The target is a regulatory protein from Gammaproteobacteria, or possibly one domain of it. The site combines helical surfaces with neighbouring loops, offering both hydrophobic and charged side chains.

Target sequence: MENLKHIIDSLGAAKVADLCGLSVRAVYKWRTSNSLPRTEYTGETRYSEILSQALEGSVSAEEIRHFSKPIKSGSAIIA

The binder is an antibody Fv, starting from: VH: QVQLVQSGAEVKKPGASVKVSCKASGYPSIIDVVHWVRQAPGQGLEWIGKINIRSGKTHFNQKFEDRATLTVDRSTSTVYMELSSLRSEDTAVYYCAKATPKDDLYWGQGTTVTVSS VL: DIQMTQSPSSLSASVGDRVTITCRTSGNVYKFLAWYQQKPGKAPKLLIYNAKNLADAVPSRFSGSGSGTDYTLTISSLQPEDFATYYCQHRSSTSSTFGGGTKVEIK

Computed backbone of the complex, before any changes:
């Protein structure tokens, strides 16, 4: 039910971009791919924490990272 | 479109408990969180805690963690704040406030709780 | 938890003055900072959200700025109706904190 696209649509791409220090275009790329960038999973960025704060903890940062994982990022596809 | 209606004023003795209700109306959102905030006479705003209406998950200001309980009745969209072991310094106006995705808080009208012997 | 130090605790100013209120946080709040106005006997009213964004129907003489741990509310030309107490607030995934408040008195 919850996914990154829904979160972005609920908060608004402009708000997400402002909070994360990104262009609105970068946030639309997240929306389209339904995934966060590789840097989120290396620990270089904290976008999931920022999103969770904006949601007042309704979705945890851990949950956001879990369902926003890029399918092609070198991780095995589900199997 | 969000409306918060709180229960009426309460007068309590020290050592008692008080339970304040907050009925929230409006459409569900991804942020379905109600905050509780109090304000003692002549004092500032003090955050007590919050509850997620959908999950029932709670978070508290450490000051209140041992005495405050937040619950929700989803069938009536009503949130309850109970504060136990009341002291005279708990005399305050108690507010519920609902969060929105637009960062606004929609405030209830406030409930005066007076603790006196 | 984030602690919020709001200053000054009170100030007195004349109509037309520029008023500046500051809020210092114990850690980075990533612009998750709001400013509220409260008049006696009323619930707080939102002025500024996400540090700098003006809330609906709020006069443009109000503005917010800051980042990291230092945030400012400015009233560019104080009006008689601006007599009130002002609070900063931070909300996070697990908590919320209010500043101690700034009472603005009109000379």
């Amino acid at each position: 039910m919850e996914n990154l696209k829904h979160i972005i649509d609920s908060l608004g791409a402009a708000k997400v971009a402002d909070l994360c220090g990104l262009s609105v275009r970068a946030v639309y790329k997240w929306r389209t791919s339904n995934s966060l960038p590789r840097t989120e999973y290396t620990g270089e960025t904290r976008y999931s924490e920022i999103l969770s704060q904006a949601l007042e903890g309704s979705v945890s940062a851990e949950e956001i990272r879990h369902f926003s994982k890029p399918i092609k990022s070198g991780s095995a596809i589900i199997a | 479109q969000v409306q918060l209606v709180q229960s009426g004023a309460e007068v309590k003795k020290p050592g008692a408990s008080v339970k304040v209700s907050c009925k929230a109306s409006g459409y569900p959102s991804i942020i379905d969180v109600v905050h509780w905030v109090r304000q003692a006479p002549g004092q500032g705003l003090e955050w007590i805690g919050k509850i997620n209406i959908r999950s029932g998950k709670t978070h508290f200001n450490q000051k209140f963690e041992d005495r405050a309980t937040l619950t929700v009745d989803r069938s009536t969209s009503t949130v309850y704040m109970e504060l136990s072991s009341l002291r005279s310094e708990d005399t305050a106006v108690y507010y519920c406030a609902k969060a929105t995705p637009k960062d606004d808080l929609y405030w209830g009208q406030g409930t005066t709780v007076t603790v006196s012997s | 938890d984030i602690q919020m130090t709001q200053s000054p605790s009170s100030l007195s100013a004349s109509v037309g003055d520029r008023v500046t209120i500051t809020c210092r946080t114990s850690g980075n709040v990533y612009k998750f900072l709001a400013w509220y106005q409260q008049k006696p006997g009323k619930a707080p009213k939102l002025l500024i959200y996400n540090a700098k964004n003006l809330a609906d129907a709020v006069p443009s003489r109000f503005s917010g700025s800051g980042s990291g741990t230092d945030y400012t509310l400015t009233i560019s030309s104080l009006q008689p109706e601006d007599f009130a107490t002002y609070y900063c607030q931070h909300r996070s995934s697990t908590s919320s904190t209010f500043g101690g408040g700034t009472k603005v008195e009109i000379k």

Numbering runs sequentially along each chain. Binder residues are marked HC (heavy chain) or LC (light chain), and unmarked residues are the target's. Each candidate is compared with the template, the best design so far. All structures and outcomes come from computational prediction, and none is measured.

## Candidate 1

Problem: LC Asn53 in CDR-L2 grazes Asp18, and LC Ser93 in CDR-L3 skims Ser52, Gln53, Glu56 and Gly57. Are LC N53F and S93V favourable?

Solution: Yes, predicted binding improves, and this becomes the template. LC Phe53 lies against Ala14, Lys15 and Asp18, and LC Val93 against Gln53 and Gly57. Replacing glancing polar contacts with nonpolar packing probably outweighs a lost salt bridge between HC Asp103 and Lys15.

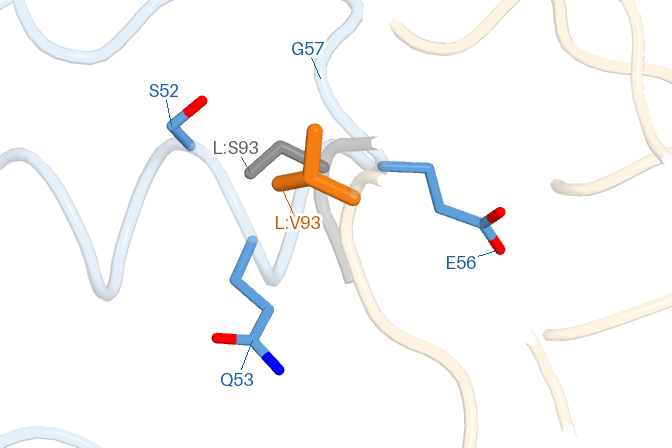
LC S93V near Ser52, Gln53, Glu56 and Gly57, with the old side chain gray, the new one orange and target residues blue. Here and below, any dashes link polar atoms that lie close in one sampled model; the description keeps to bonds found in a majority of the models.

## Candidate 2

Problem: HC Asp104 has no lasting target contact, LC Lys52 forms a salt bridge with Asp18, and LC Arg91 forms one with Glu56. Do HC D104L, LC K52R and LC R91S make the binder stick better?

Solution: Yes, modelled binding improves, and all three carry forward. LC Arg52 keeps its bridge, LC Ser91 makes a backbone hydrogen bond to Gln53, and HC Leu104 stays clear. Removing the bulky LC Arg91 may let the surfaces settle closer, since HC Ala99 now meets Glu56 and LC Tyr49 meets Lys15.

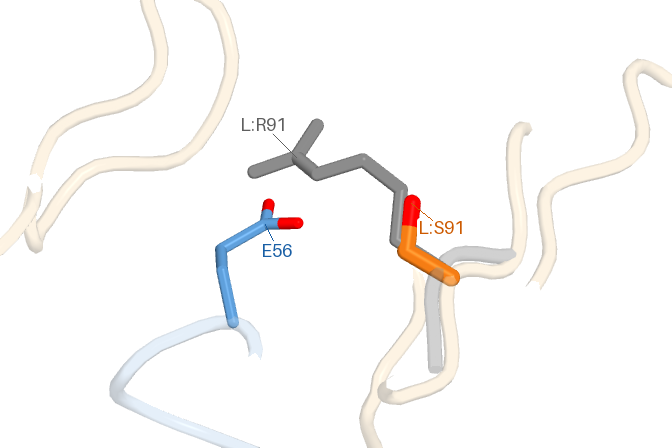
LC R91S beside Glu56.

## Candidate 3

Problem: HC Ile31 in CDR-H1 rests on Leu55 and Glu56, while LC Arg52 pairs with Asp18. Do HC I31T and LC R52N improve or spoil binding?

Solution: They spoil predicted binding badly. HC Thr31 loses Leu55, and neutral LC Asn52 hardly reaches Asp18. Either the missing hydrophobic contact or the missing salt bridge could be responsible.

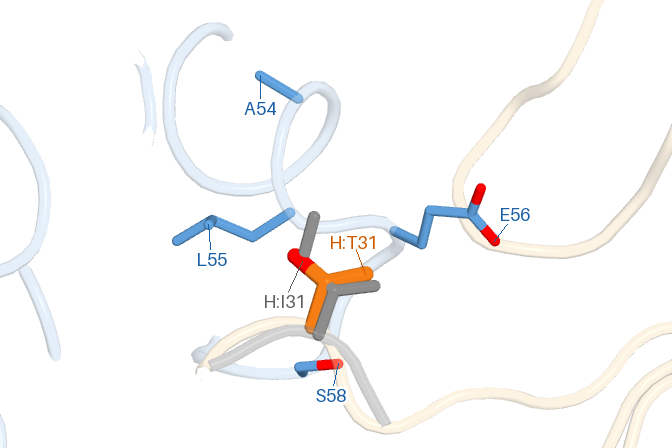
HC I31T with Ala54, Leu55, Glu56 and Ser58.

## Candidate 4

Problem: HC Ile31 touches Leu55 and Glu56, and the LC Ser91 backbone bonds to Gln53. Would HC I31V and LC S91G be worth keeping?

Solution: Not especially. Computed binding barely changes, so the template stays. Both sets of contacts survive, probably because valine is still branched and hydrophobic and a backbone bond needs no side chain.

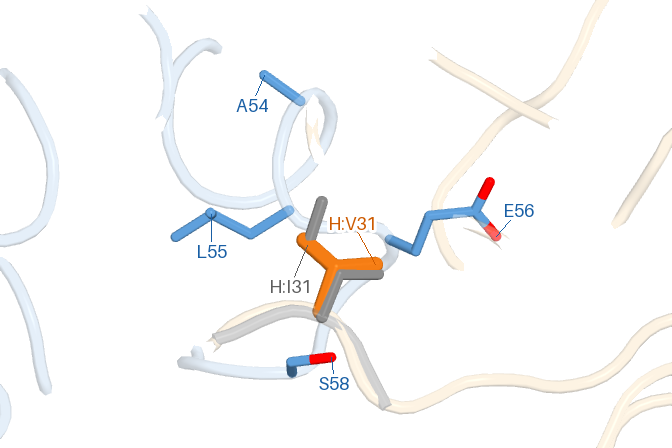
HC I31V with Ala54, Leu55, Glu56 and Ser58.

## Candidate 5

Problem: HC Asp103 and HC Leu105 in CDR-H3 have no stable contacts, and LC Tyr30 brushes Leu19. Would passing over HC D103S, HC L105E and LC Y30I mean missing a better binder?

Solution: Yes, it is predicted to bind better and becomes the template. The HC positions remain out of contact, and LC Ile30 only brushes Leu19 and Gln53. The contacts do not explain the gain.

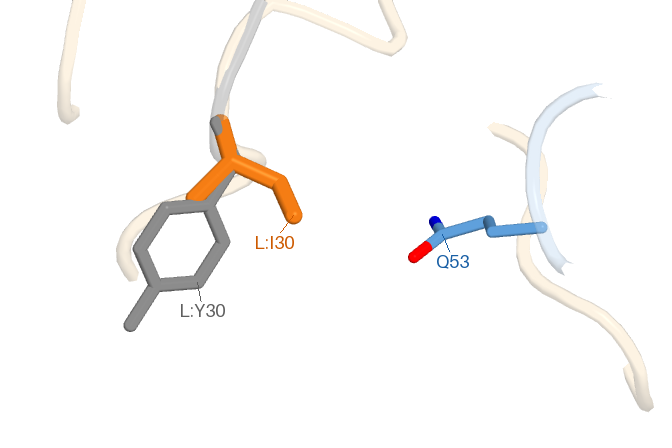
LC Y30I near Gln53.

## Candidate 6

Problem: LC Asn50 hydrogen-bonds to Lys15 and touches Leu19, LC Arg52 pairs with Asp18, and LC Ser92 skims Gln53 and Glu56. Are LC N50D, R52H and S92N favourable?

Solution: No, predicted binding falls. LC Asp50 gains a salt bridge to Lys15 but leaves Leu19, LC His52 hydrogen-bonds to Asp18, and LC Asn92 rests on Gln53. The new charge pair apparently cannot repay the lost bridge and packing.

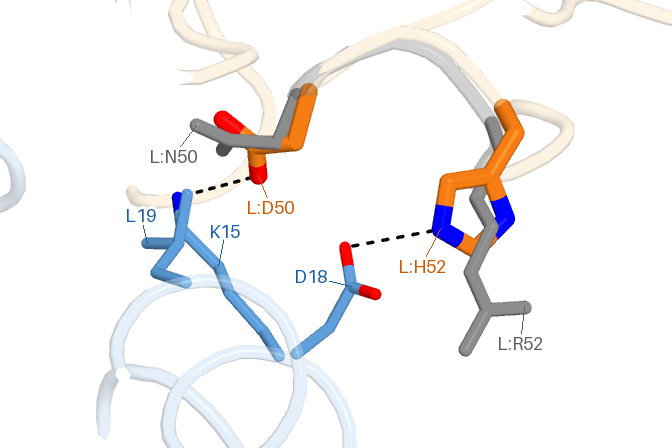
LC N50D and R52H with Lys15, Asp18 and Leu19.

## Candidate 7

Problem: HC Asn52 grazes Ser58, LC Lys31 forms a salt bridge with Asp18, and LC Asn50 contacts Lys15 and Leu19. Do HC N52S, LC K31H and LC N50D strengthen binding?

Solution: No, modelled binding weakens. HC Ser52 loses touch, LC His31 offers Asp18 only a hydrogen bond, and LC Asp50 again pairs with Lys15 while leaving Leu19. Asp18 may prefer a fully charged partner, though N50D could explain both this decline and the previous one.

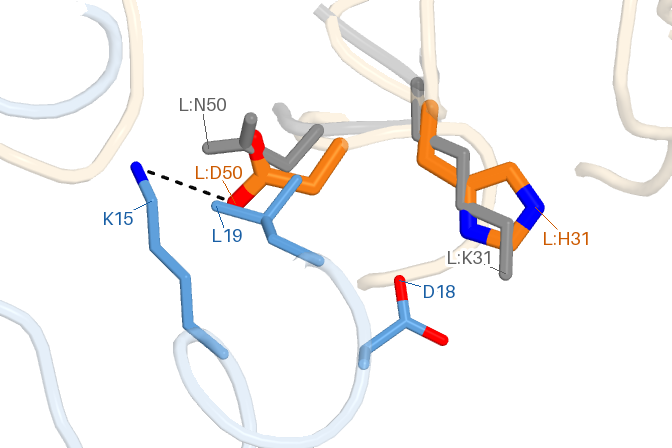
LC N50D and K31H with Lys15, Asp18 and Leu19.

## Candidate 8

Problem: HC Asp32 grazes Ser58, LC Phe32 in CDR-L1 covers Leu19, Ile50, Gln53 and Ala54, and LC Arg52 pairs with Asp18. Do HC D32R, LC F32L and LC R52D help or harm?

Solution: They harm predicted binding severely. HC Arg32 gains a backbone hydrogen bond to Ser58, but LC Leu32 misses Ile50 and LC Asp52 puts a negative charge beside Asp18. Repulsion and thinner packing probably both contribute.

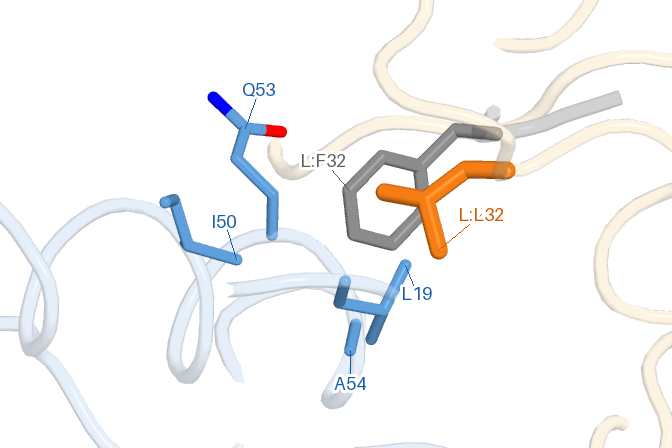
LC F32L with Leu19, Ile50, Gln53 and Ala54.

## Candidate 9

Problem: LC Phe32 sits on the Leu19 and Ile50 patch, and LC Phe53 spans Ala14, Lys15 and Asp18. Would LC F32W and F53L be worth adopting?

Solution: No, computed binding drops sharply. LC Trp32 keeps the old contacts and adds a hydrogen bond to Gln53, but LC Leu53 holds only Lys15. Losing the flat ring at LC 53 is a plausible cause, though tryptophan may also fit poorly.

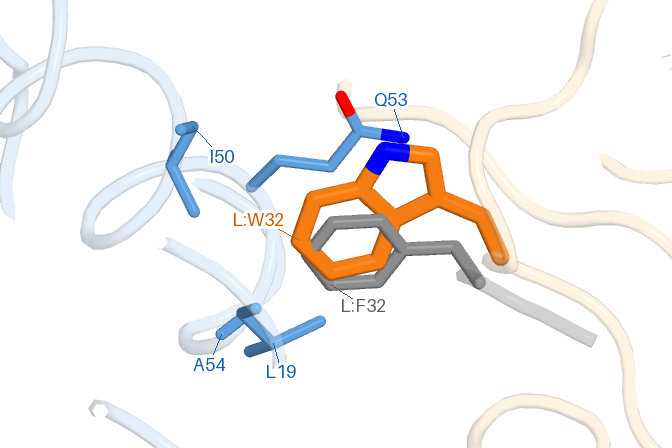
LC F32W with Leu19, Ile50, Gln53 and Ala54.

## Candidate 10

Problem: LC Phe32 covers the Leu19 and Ile50 patch, and LC Val93 touches Gln53 and Gly57. Would skipping LC F32W and V93L forfeit a better binder?

Solution: No, binding is expected to decline. LC Trp32 misses Ile50 this time, and LC Leu93 trades Gly57 for Glu56. The larger side chains seem to shift the fit without improving it.

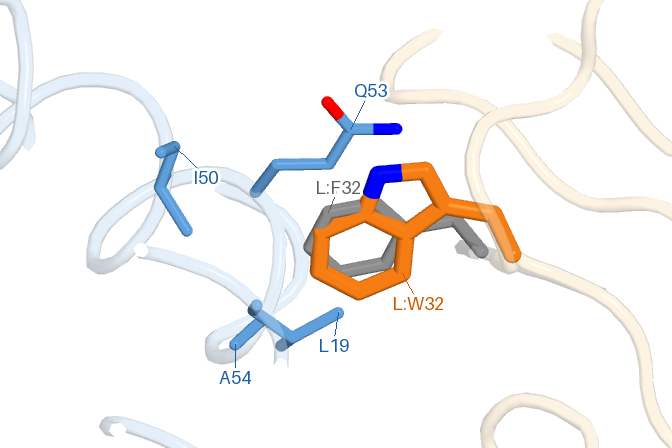
LC F32W against Leu19, Ile50, Gln53 and Ala54.

## Candidate 11

Problem: HC Val33 touches Glu56, HC Asn52 grazes Ser58, and LC Phe53 spans Ala14, Lys15 and Asp18. Are HC V33Y, HC N52Q and LC F53R favourable?

Solution: No, the prediction is weaker binding. The mutated HC positions keep their partners. LC Arg53 bonds to the Ala14 backbone and touches Lys15 but leaves Asp18, suggesting that a flexible chain covers this helix less well than a ring.

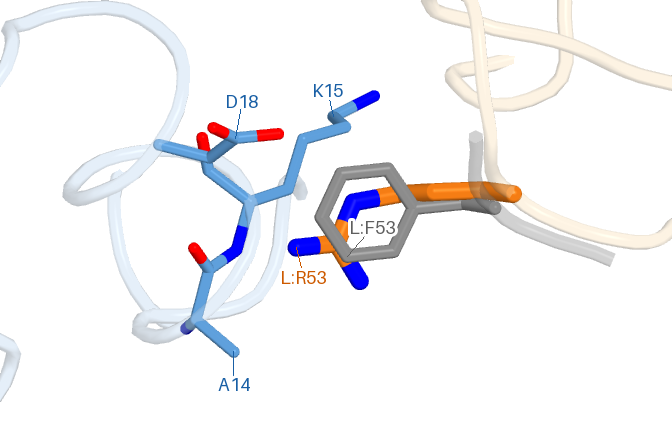
LC F53R with Ala14, Lys15 and Asp18.

## Candidate 12

Problem: LC Phe32 lies on the Leu19 and Ile50 patch, and LC Arg52 pairs with Asp18. Do LC F32W and R52H tighten binding?

Solution: No, modelled binding is far weaker. LC Trp32 misses Ile50, and LC His52 reduces the salt bridge to a hydrogen bond. Weakening hydrophobic and charged contacts together may explain the size of the drop.

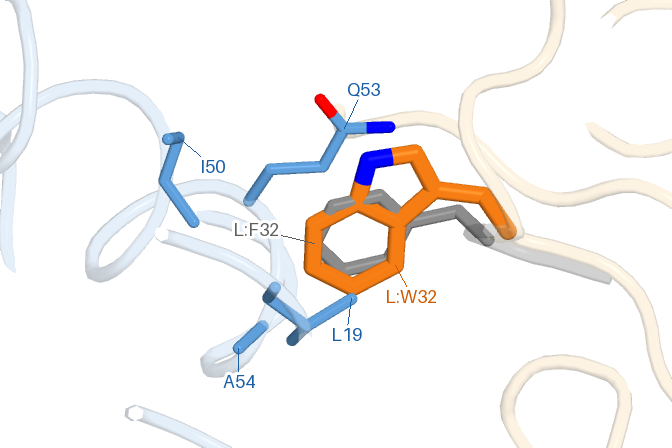
LC F32W beside Leu19, Ile50, Gln53 and Ala54.

## Candidate 13

Problem: HC Ile31 rests on Leu55 and Glu56, and LC Val93 on Gln53 and Gly57. Do HC I31W and LC V93F improve or spoil binding?

Solution: Predicted binding suffers greatly. HC Trp31 keeps only Leu55, LC Phe93 moves to Ser52 and Gln53, and neighbouring HC Ile30 loses Ile7 and Leu55. The big rings probably crowd out existing packing.

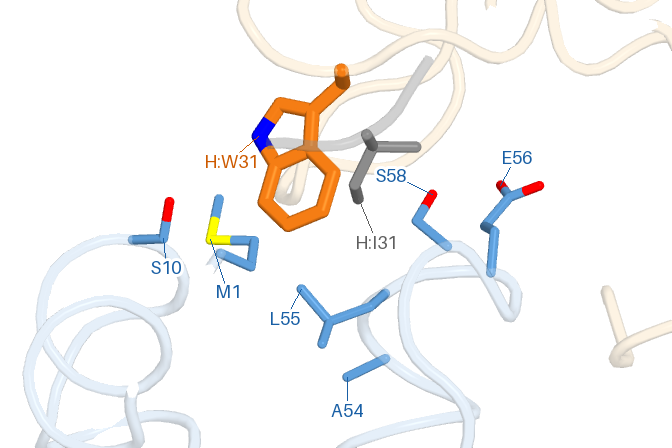
HC I31W with Ser10, Ala54, Leu55, Glu56 and Ser58.

## Candidate 14

Problem: HC Pro101 touches Ser10 and Leu11 while its backbone bonds to Lys15, and LC Phe53 spans Ala14, Lys15 and Asp18. Would HC P101T and LC F53N be worth keeping?

Solution: No, computed binding declines. HC Thr101 keeps Leu11 and the backbone bond but loses Ser10, and LC Asn53 makes no lasting contact. This fits the idea that the LC 53 ring matters, although the proline may too.

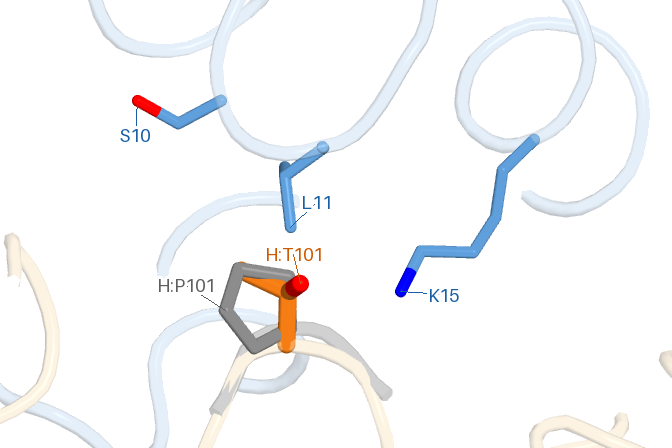
HC P101T with Ser10, Leu11 and Lys15.

## Candidate 15

Problem: HC Asn52 grazes Ser58, and LC Ile30 brushes Leu19 and Gln53. Would leaving out HC N52D and LC I30Y mean missing a better binder?

Solution: No, predicted binding is about the same, and the template stays. HC Asp52 still grazes Ser58, and LC Tyr30 brushes Leu19. Such peripheral positions appear tolerant.

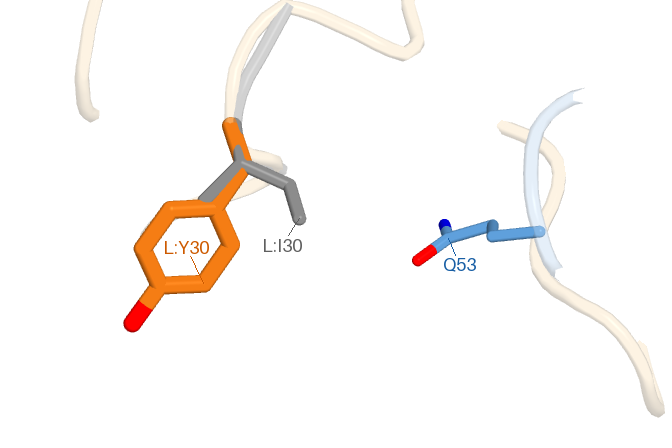
LC I30Y near Gln53.

## Candidate 16

Problem: HC Asp32 grazes Ser58, LC Phe32 covers the Leu19 and Ile50 patch, and LC Phe53 spans Ala14, Lys15 and Asp18. Are HC D32G, LC F32T and LC F53Y favourable?

Solution: No, modelled binding falls. HC Gly32 still grazes Ser58, LC Thr32 touches only Gln53, and LC Tyr53 loses Ala14. The LC replacements hydrogen-bond to Gln53 and Asp18 respectively, but this apparently cannot make up for the lost packing.

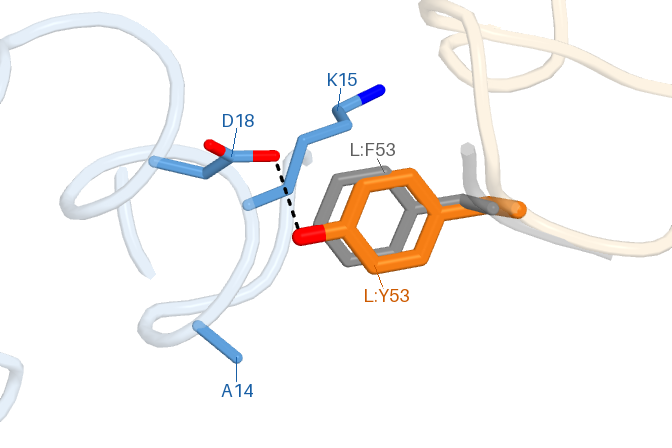
LC F53Y with Ala14, Lys15 and Asp18.

## Candidate 17

Problem: LC Phe32 covers the Leu19 and Ile50 patch, framework residue LC Tyr49 leans on Lys15, and the LC Ser91 backbone bonds to Gln53. Do LC F32L, Y49I and S91D make the binder hold better?

Solution: No, binding is expected to be much weaker. LC Leu32 misses Ile50, LC Ile49 scarcely reaches Lys15, and LC Asp91 presses against Glu56. Like charges probably compound the packing losses.

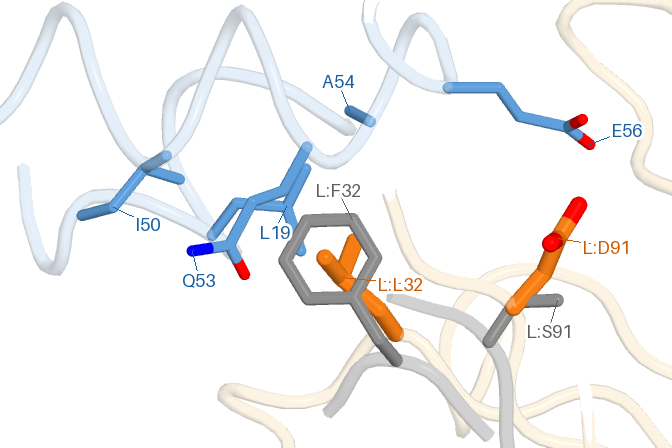
LC F32L and S91D with Leu19, Ile50, Gln53, Ala54 and Glu56.

## Candidate 18

Problem: HC Ile31 touches Leu55 and Glu56, HC Ala99 touches Glu56, and LC Asn50 contacts Lys15 and Leu19. Do HC I31F, HC A99V and LC N50R help or harm?

Solution: They do great harm to predicted binding. HC Phe31 trades Glu56 for Leu11, HC Val99 keeps Glu56, and LC Arg50 swings to Ala54. HC Pro101 also loses its bond to Lys15, so the added bulk may distort the fit.

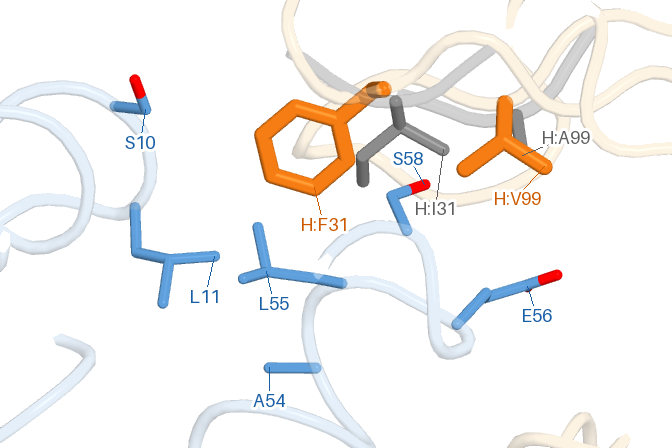
HC I31F and A99V with Ser10, Leu11, Ala54, Leu55, Glu56 and Ser58.

## What the target wants

The best design is candidate 5, which carries HC D103S, D104L and L105E with LC Y30I, K52R, N53F, R91S and S93V. It is predicted to bind far better than the starting design, with a confidently modelled interface.

Final sequence: VH: QVQLVQSGAEVKKPGASVKVSCKASGYPSIIDVVHWVRQAPGQGLEWIGKINIRSGKTHFNQKFEDRATLTVDRSTSTVYMELSSLRSEDTAVYYCAKATPKSLEYWGQGTTVTVSS VL: DIQMTQSPSSLSASVGDRVTITCRTSGNVIKFLAWYQQKPGKAPKLLIYNARFLADAVPSRFSGSGSGTDYTLTISSLQPEDFATYYCQHSSVTSSTFGGGTKVEIK

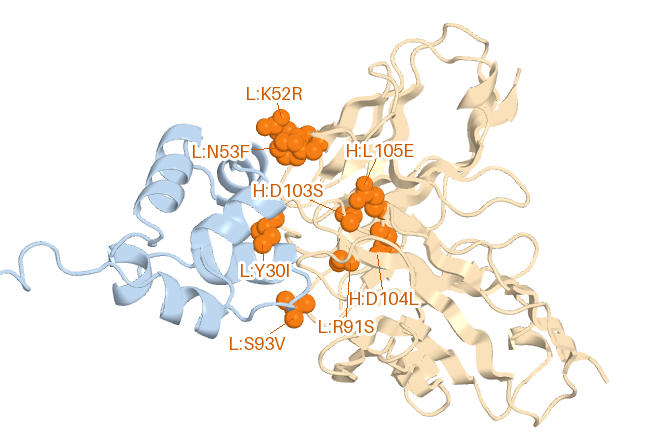
The final complex, with the target pale blue, the binder pale orange and side chains that differ from the start as orange spheres.

Because mutations come in groups, individual preferences are inferences. The predictions favor phenylalanine at LC 32, over Leu19 and Ile50, and at LC 53, along Ala14, Lys15 and Asp18. They favor compact, branched hydrophobic residues at HC 31 (isoleucine or valine) and LC 93 (valine), while HC Ile30 and HC Pro101 cover the helix around Ser10.

The target's acidic residues suit positive partners: LC Lys31 and LC Arg52 for Asp18, and HC Lys50, supported by a hydrogen bond from HC His35, for Glu56. Lys15 is best served by neutral LC Asn50, LC Tyr49 and the HC Pro101 backbone. LC 91 works well as serine or glycine.

The predictions argue against acidic side chains beside Asp18 or Glu56, large rings at HC 31 or LC 93, tryptophan or smaller residues at LC 32, and giving up the phenylalanines' broad packing for an extra hydrogen bond.